Designing a nanobody against flagellar FliJ

A helix keeps its backbone hydrogen bonds largely to itself, so a binder must recognize it mainly through side chains. The site on FliJ, a flagellar protein from Pseudomonadota, is helical and mixes acidic, basic and nonpolar residues. How can a nanobody meet the charges while covering the greasy spots?

Target sequence: MKSQTSLNRLADLREQEVDRLTSEVASKERLRERYRRNLERLEQLCHSTGASGAWSPALSMNCGDYKQAVMTLAAAHREELALHDADMAVSQNALTAAFRQHEALSQFLVRQENRHQRAREAREQKRQDDMATQVWLRGQS

Starting nanobody: QVQLQESGGGLVQAGGSLRLSCAASGSSVSRSIVTWYRQAPGKQREWVATMHPIGRIDYASSVEGRFTLSRDNAKNTVYLQMNSLKPEDTAVYYCNLLTSAGEYWGQGTQVTVSS

A model of the two together, with the target as the first chain:
């Protein structure tokens, strides 16, 4: 059975792991935001090319090739986003597990400290009661 | 029974401000990881900001410098102060609470930013 010092050290390690995983998830969320923006811009390029490009026979002939290249790139970005979402879910699950482990230990340590505090208060109250009895007894002489 | 109540949404002009609230019962926000998400019509849900119990706060780059998370432990409430609002901030905003007992979601509050 681990000592109180060992449990406090375990709580510190679990807190550090929660902090690390929280940072990891936040970083992956920021990267997801970039993937989504890039995908949105690619989809806007497909729309703009179809709606507002300069007309000419040469541009008309090459417009299909350009659109196909943009659609291929968008499809690749969708695949990257999907892989990233799966990776982010793994990190989120790890954070959930680590947070629950840390919180359970933290609650246990709080309950232990509350028990110790109540014991100290009981001893001090008894000491004060004993002191009051001594004063009263001397007063009766 | 953890319950979340979001509030503070509404209609505001571009450049304006709103403060969203996420009030919890049945669990302490100070011992939880609190995350705000938003979802605009026709778009996927987007992460906005996360507050973890030791006070660290992370923001999405699209809102950093304009949005601020804070917590009132006495009211068991997390606030999202949104300043310099833009039309692209228009969305339903959701509060998510991760506790030792599980993950909980509010119903969401609508924020609409007019140009």

All structures and binding outcomes here are computed, not measured. Numbering runs sequentially along each chain and follows no antibody scheme. Each mutant is made from the reference, the best design so far, and its mutations carry forward only if it becomes the new reference.

1. Problem: What is the predicted binding verdict on R31T+D58F? Solution: Strongly unfavorable. In the reference, binder Arg31 (CDR1) forms a salt bridge with target Glu103, and binder Asp58 (CDR2) forms one with target Arg30 while resting against Ala26. Neither replacement is charged, and the mutant has no reliable pose. Either loss could be responsible.

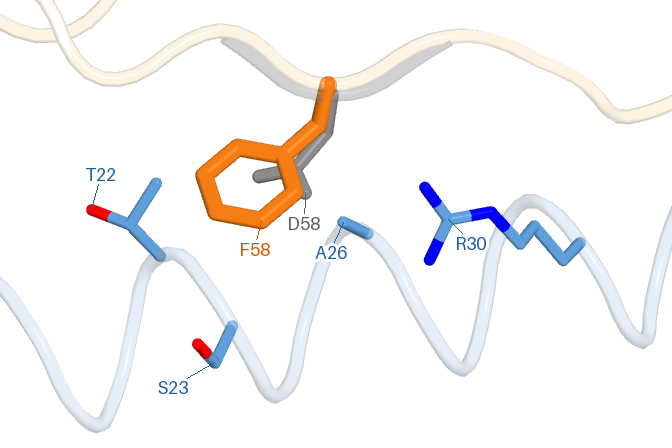
D58F overlaid on the reference pose near target Ala26 and Arg30, with the old side chain gray, the new one orange and target residues blue. Each close-up shows one of several predicted models, with close polar atoms joined by dashes; the discussion ignores those that don't recur across predictions.

2. Problem: Is predicted binding impaired by S32I+Y59R? Solution: Yes, severely. Binder Ser32 (CDR1) only grazes target Phe99, while the backbone of binder Tyr59 (CDR2) hydrogen-bonds to target Arg30. The mutant cannot be placed confidently. Added bulk at 32 or charge repulsion at 59 may be the cause.

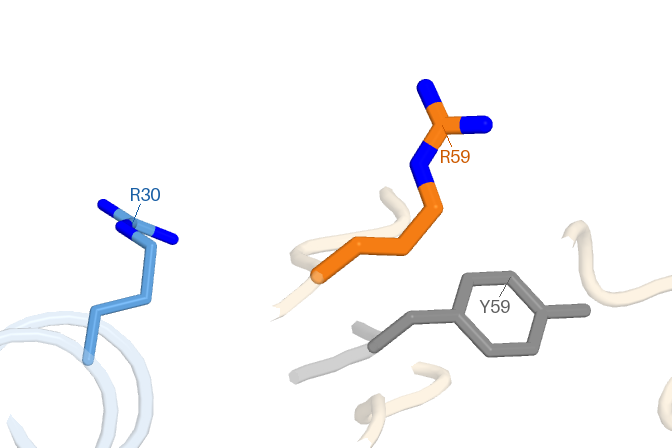
Y59R beside target Arg30.

3. Problem: If you tried R31I+S100R, what outcome would you anticipate? Solution: A steep decline in predicted binding. Ile31 gives up the salt bridge to target Glu103. Binder Ser100 (CDR3) lies against that glutamate and makes a backbone hydrogen bond to target Arg100, where an arginine might be crowded or repelled. No dependable pose is available to check this.

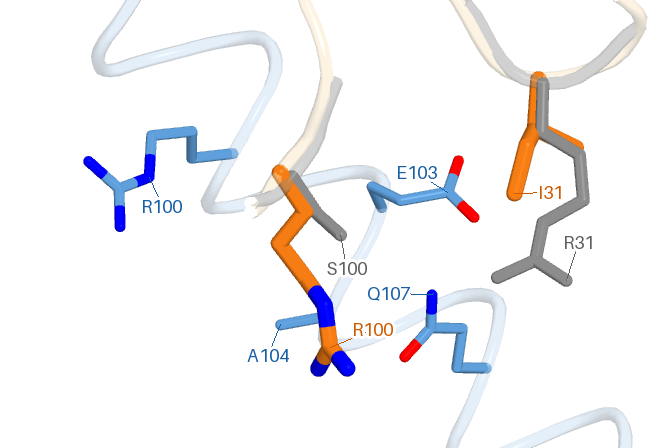
S100R and R31I overlaid on the reference pose near target Arg100, Glu103 and Gln107.

4. Problem: How would T99S change the interaction? Solution: It is predicted to weaken it greatly. Binder Thr99 (CDR3) merely brushes target Phe99 and Arg100, yet removing its methyl group leaves no credible pose. The contacts do not explain this.

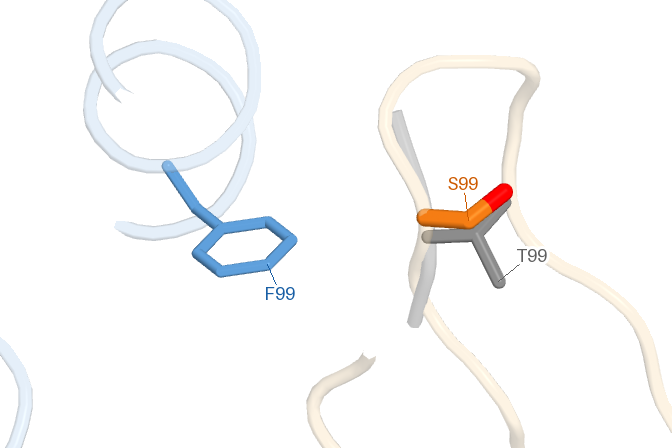
T99S beside target Phe99.

5. Problem: Which is predicted to bind more tightly, A101L or the reference? Solution: The reference. Binder Ala101 (CDR3) has only marginal contact with target Arg100. The leucine mutant's placement is uncertain, and the reason is unclear.

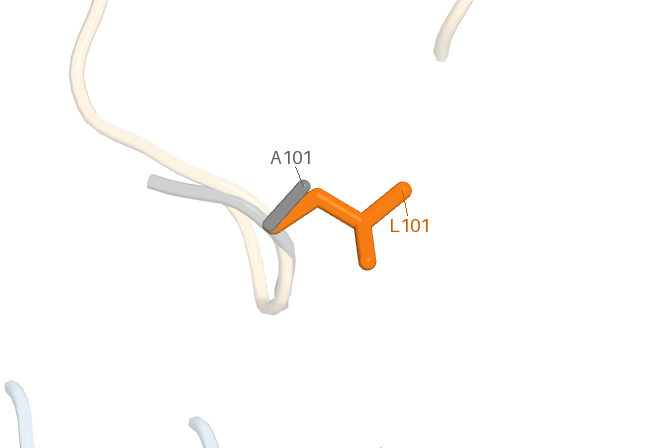
A101L overlaid on the reference pose, with no target residue close enough to draw.

6. Problem: Is I33V+S100Y predicted to improve on the reference? Solution: No, it is a long step backward. Binder Ile33 (CDR1) nestles against target Leu95 and Phe99. Valine shortens that side chain, while tyrosine adds a ring beside target Glu103. With no reliable pose, their effects cannot be separated.

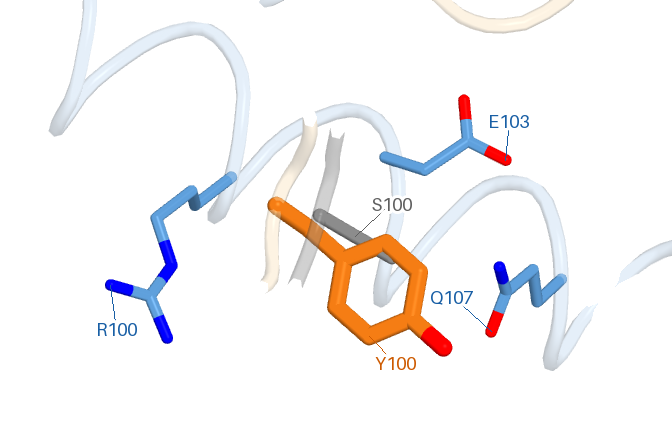
S100Y overlaid on the reference pose near target Arg100, Glu103 and Gln107.

7. Problem: What is the computed verdict on R31L+S32A? Solution: Much weaker binding. Binder position 32 loses a hydroxyl, position 31 loses the charge that pairs with target Glu103, and the pose becomes uncertain. The salt bridge is a recurring suspect, though Arg31 has not been changed alone.

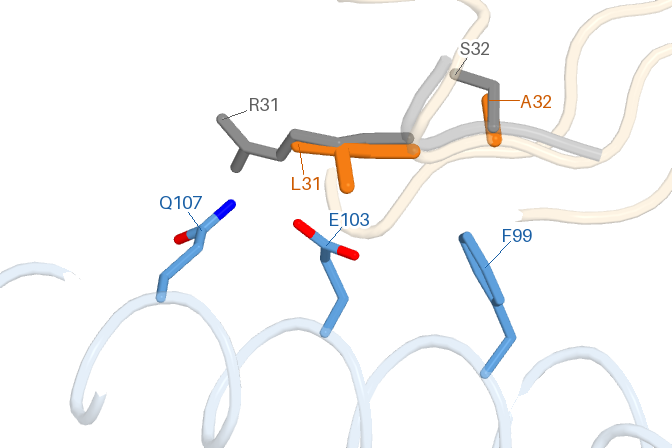
R31L and S32A overlaid on the reference pose near target Phe99 and Glu103.

8. Problem: Is predicted binding impaired by I33V alone? Solution: Yes, badly. Trimming one carbon from the binder side chain facing target Leu95 and Phe99 is enough to lose a confident pose. The fit there seems sensitive to shape, and this mutation could account for mutant 6.

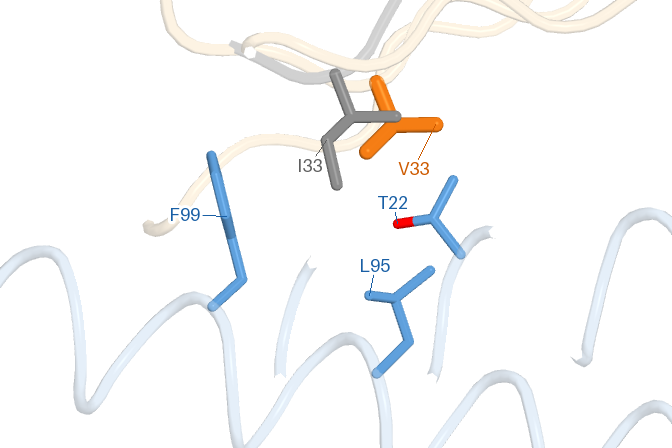
I33V near target Thr22, Leu95 and Phe99.

9. Problem: What would you anticipate from D58Y? Solution: A large decline in computed binding, with no trustworthy pose. Tyrosine cannot reproduce binder Asp58's salt bridge to target Arg30, and its ring may crowd target Ala26. Together with mutant 1, this suggests that a small acid suits the position.

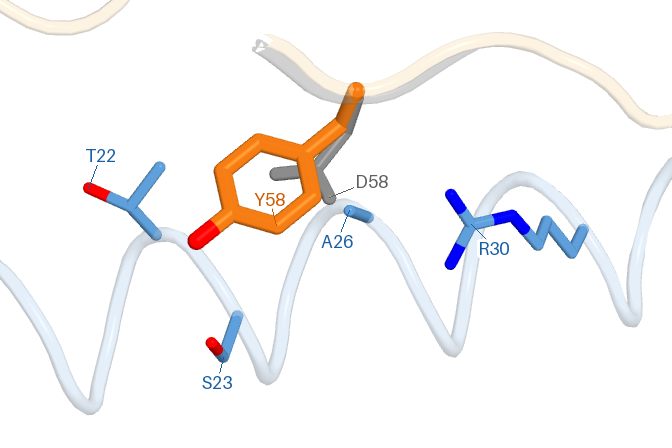
D58Y overlaid on the reference pose near target Ala26 and Arg30.

10. Problem: How would I33V+S100T change the interaction? Solution: It is expected to weaken it sharply. Threonine adds a methyl beside target Glu103, and the pose is unresolved. Since I33V is damaging alone, this says little about binder position 100.

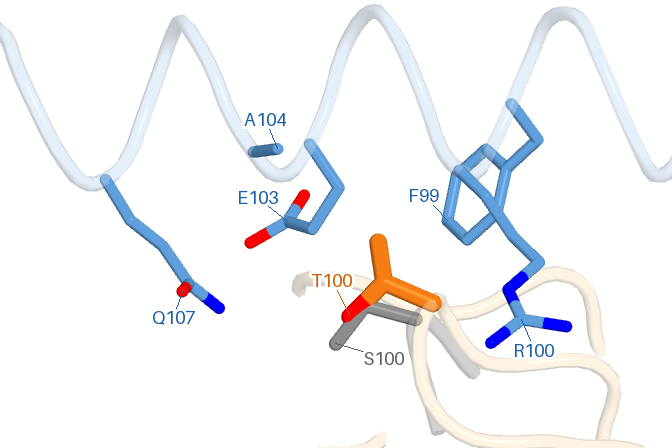
S100T overlaid on the reference pose near target Phe99, Arg100 and Glu103.

11. Problem: Which is modelled to bind more tightly, Y59W+S100T or the reference? Solution: The reference, by far. Binder Tyr59 and Ser100 make backbone hydrogen bonds to target Arg30 and Arg100, respectively. Bulkier side chains might displace either backbone, but no reliable pose confirms it.

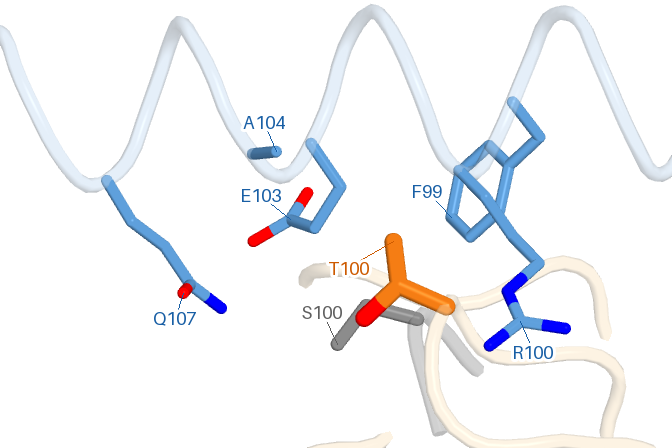
S100T from this double mutant overlaid on the reference pose near target Arg100 and Glu103.

12. Problem: Is I33P+A101E predicted to improve on the reference? Solution: Yes, and it becomes the new reference. Binder Pro33 keeps the contact with target Phe99 but gives up Leu95, and Glu101, like alanine, only skims target Arg100. Binder Tyr37 and His52 gain hydrogen bonds to target Glu29 and Asp19, while a few other contacts lapse, including binder Pro53's with target Phe99. Proline may stiffen CDR1 and glutamate may complement the nearby arginine, but neither is tested alone.

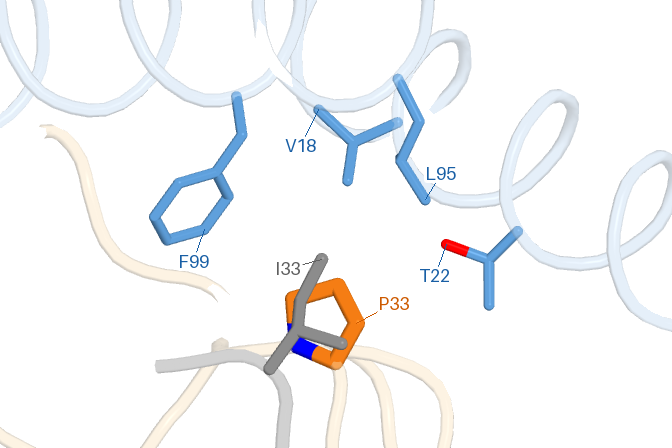
I33P near target Val18, Thr22, Leu95 and Phe99.

13. Problem: What is the predicted verdict on I54N? Solution: Favorable, giving stronger binding and a new reference. Binder Ile54 (CDR2) presses a hydrocarbon against target Glu15 and Asp19. Asparagine stays against Asp19 and hydrogen-bonds to it, which probably suits this acidic patch better. Binder framework residues Ser61 and Ser62 also gain hydrogen bonds to target Glu33, although binder Pro53 eases away from target Val18.

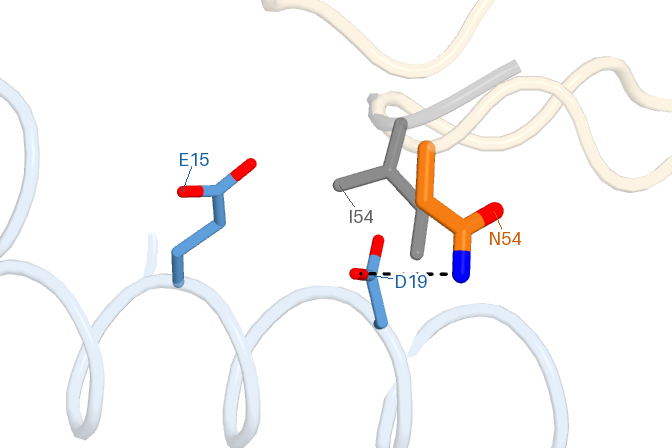
I54N near target Glu15 and Asp19.

14. Problem: Is predicted binding impaired by N54S? Solution: No, it is preserved, and the reference keeps Asn54. Binder Ser54 retains the hydrogen bond to target Asp19 but loses the packing, which binder His52 picks up. Either small hydrogen-bond donor appears to serve.

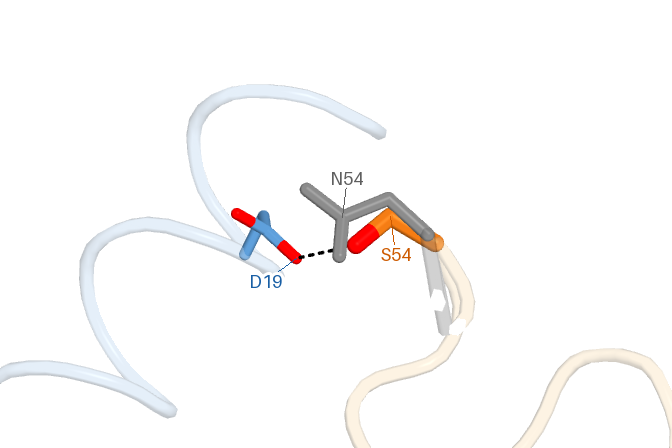
N54S beside target Asp19.

15. Problem: What would you anticipate from P33R+P53A? Solution: A steep decline in predicted binding. Binder Pro33 rests on target Phe99, while Pro53 (CDR2) only brushes target Val18, Asp19 and Thr22. A long, charged arginine may fit poorly against the aromatic ring, but the pose is uncertain and alanine may share the blame.

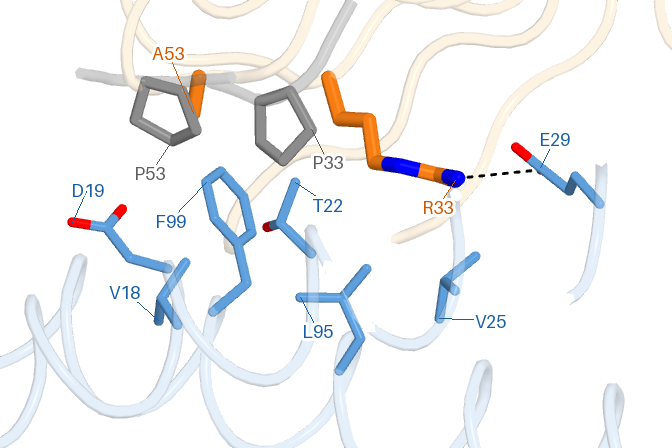
P33R and P53A near target Val18, Thr22, Leu95 and Phe99.

16. Problem: How would P53L+R56K change the interaction? Solution: It is predicted to strengthen it, and both mutations are kept. Binder Leu53 reaches target Val18 and Phe99, and the backbones of Leu53 and Asn54 gain hydrogen bonds to target Asp19. Binder Lys56 (CDR2) keeps arginine's hydrogen bond to target Ser23. The new contacts point toward leucine, though its effect is not isolated.

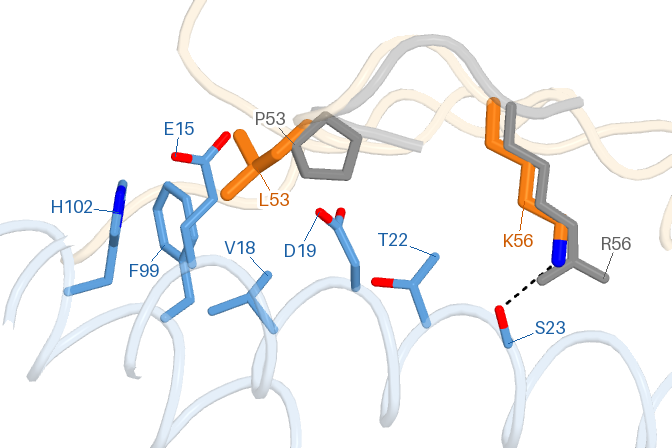
P53L and R56K near target Val18, Asp19, Ser23 and Phe99.

The best design overall carries I33P+P53L+I54N+R56K+A101E. It has a confidently modelled interface and is predicted to bind far better than the start.

Final nanobody: QVQLQESGGGLVQAGGSLRLSCAASGSSVSRSPVTWYRQAPGKQREWVATMHLNGKIDYASSVEGRFTLSRDNAKNTVYLQMNSLKPEDTAVYYCNLLTSEGEYWGQGTQVTVSS

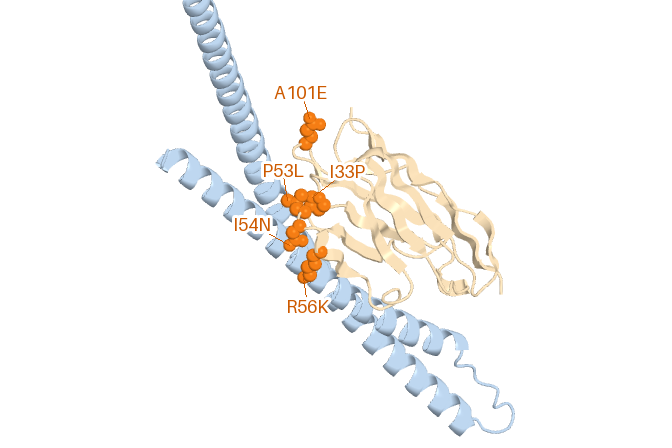
The final complex, with the target pale blue, the binder pale orange and the changed side chains as orange spheres.

What does FliJ want from a binder? The predictions favor nonpolar cover for target Phe99 and its neighbors, supplied by binder Pro33, Leu53 and Leu98, with framework Trp47 lying across target Ala26, Glu29 and Arg30. They favor matched charges: binder Arg31 with target Glu103, and binder Asp58 with target Arg30. Target Asp19 is best met by asparagine or serine at binder position 54, and target Ser23 by a donor such as lysine or arginine at 56. Binder Ser61 and Ser62 add hydrogen bonds to target Glu33.

In the binder, the predictions argue against an aromatic at 58, valine at 33, serine at 99 and leucine at 101. Replacing Arg31, Ser32, Tyr59 or Ser100, or putting arginine at 33, also looks risky, although that evidence comes only from double mutants.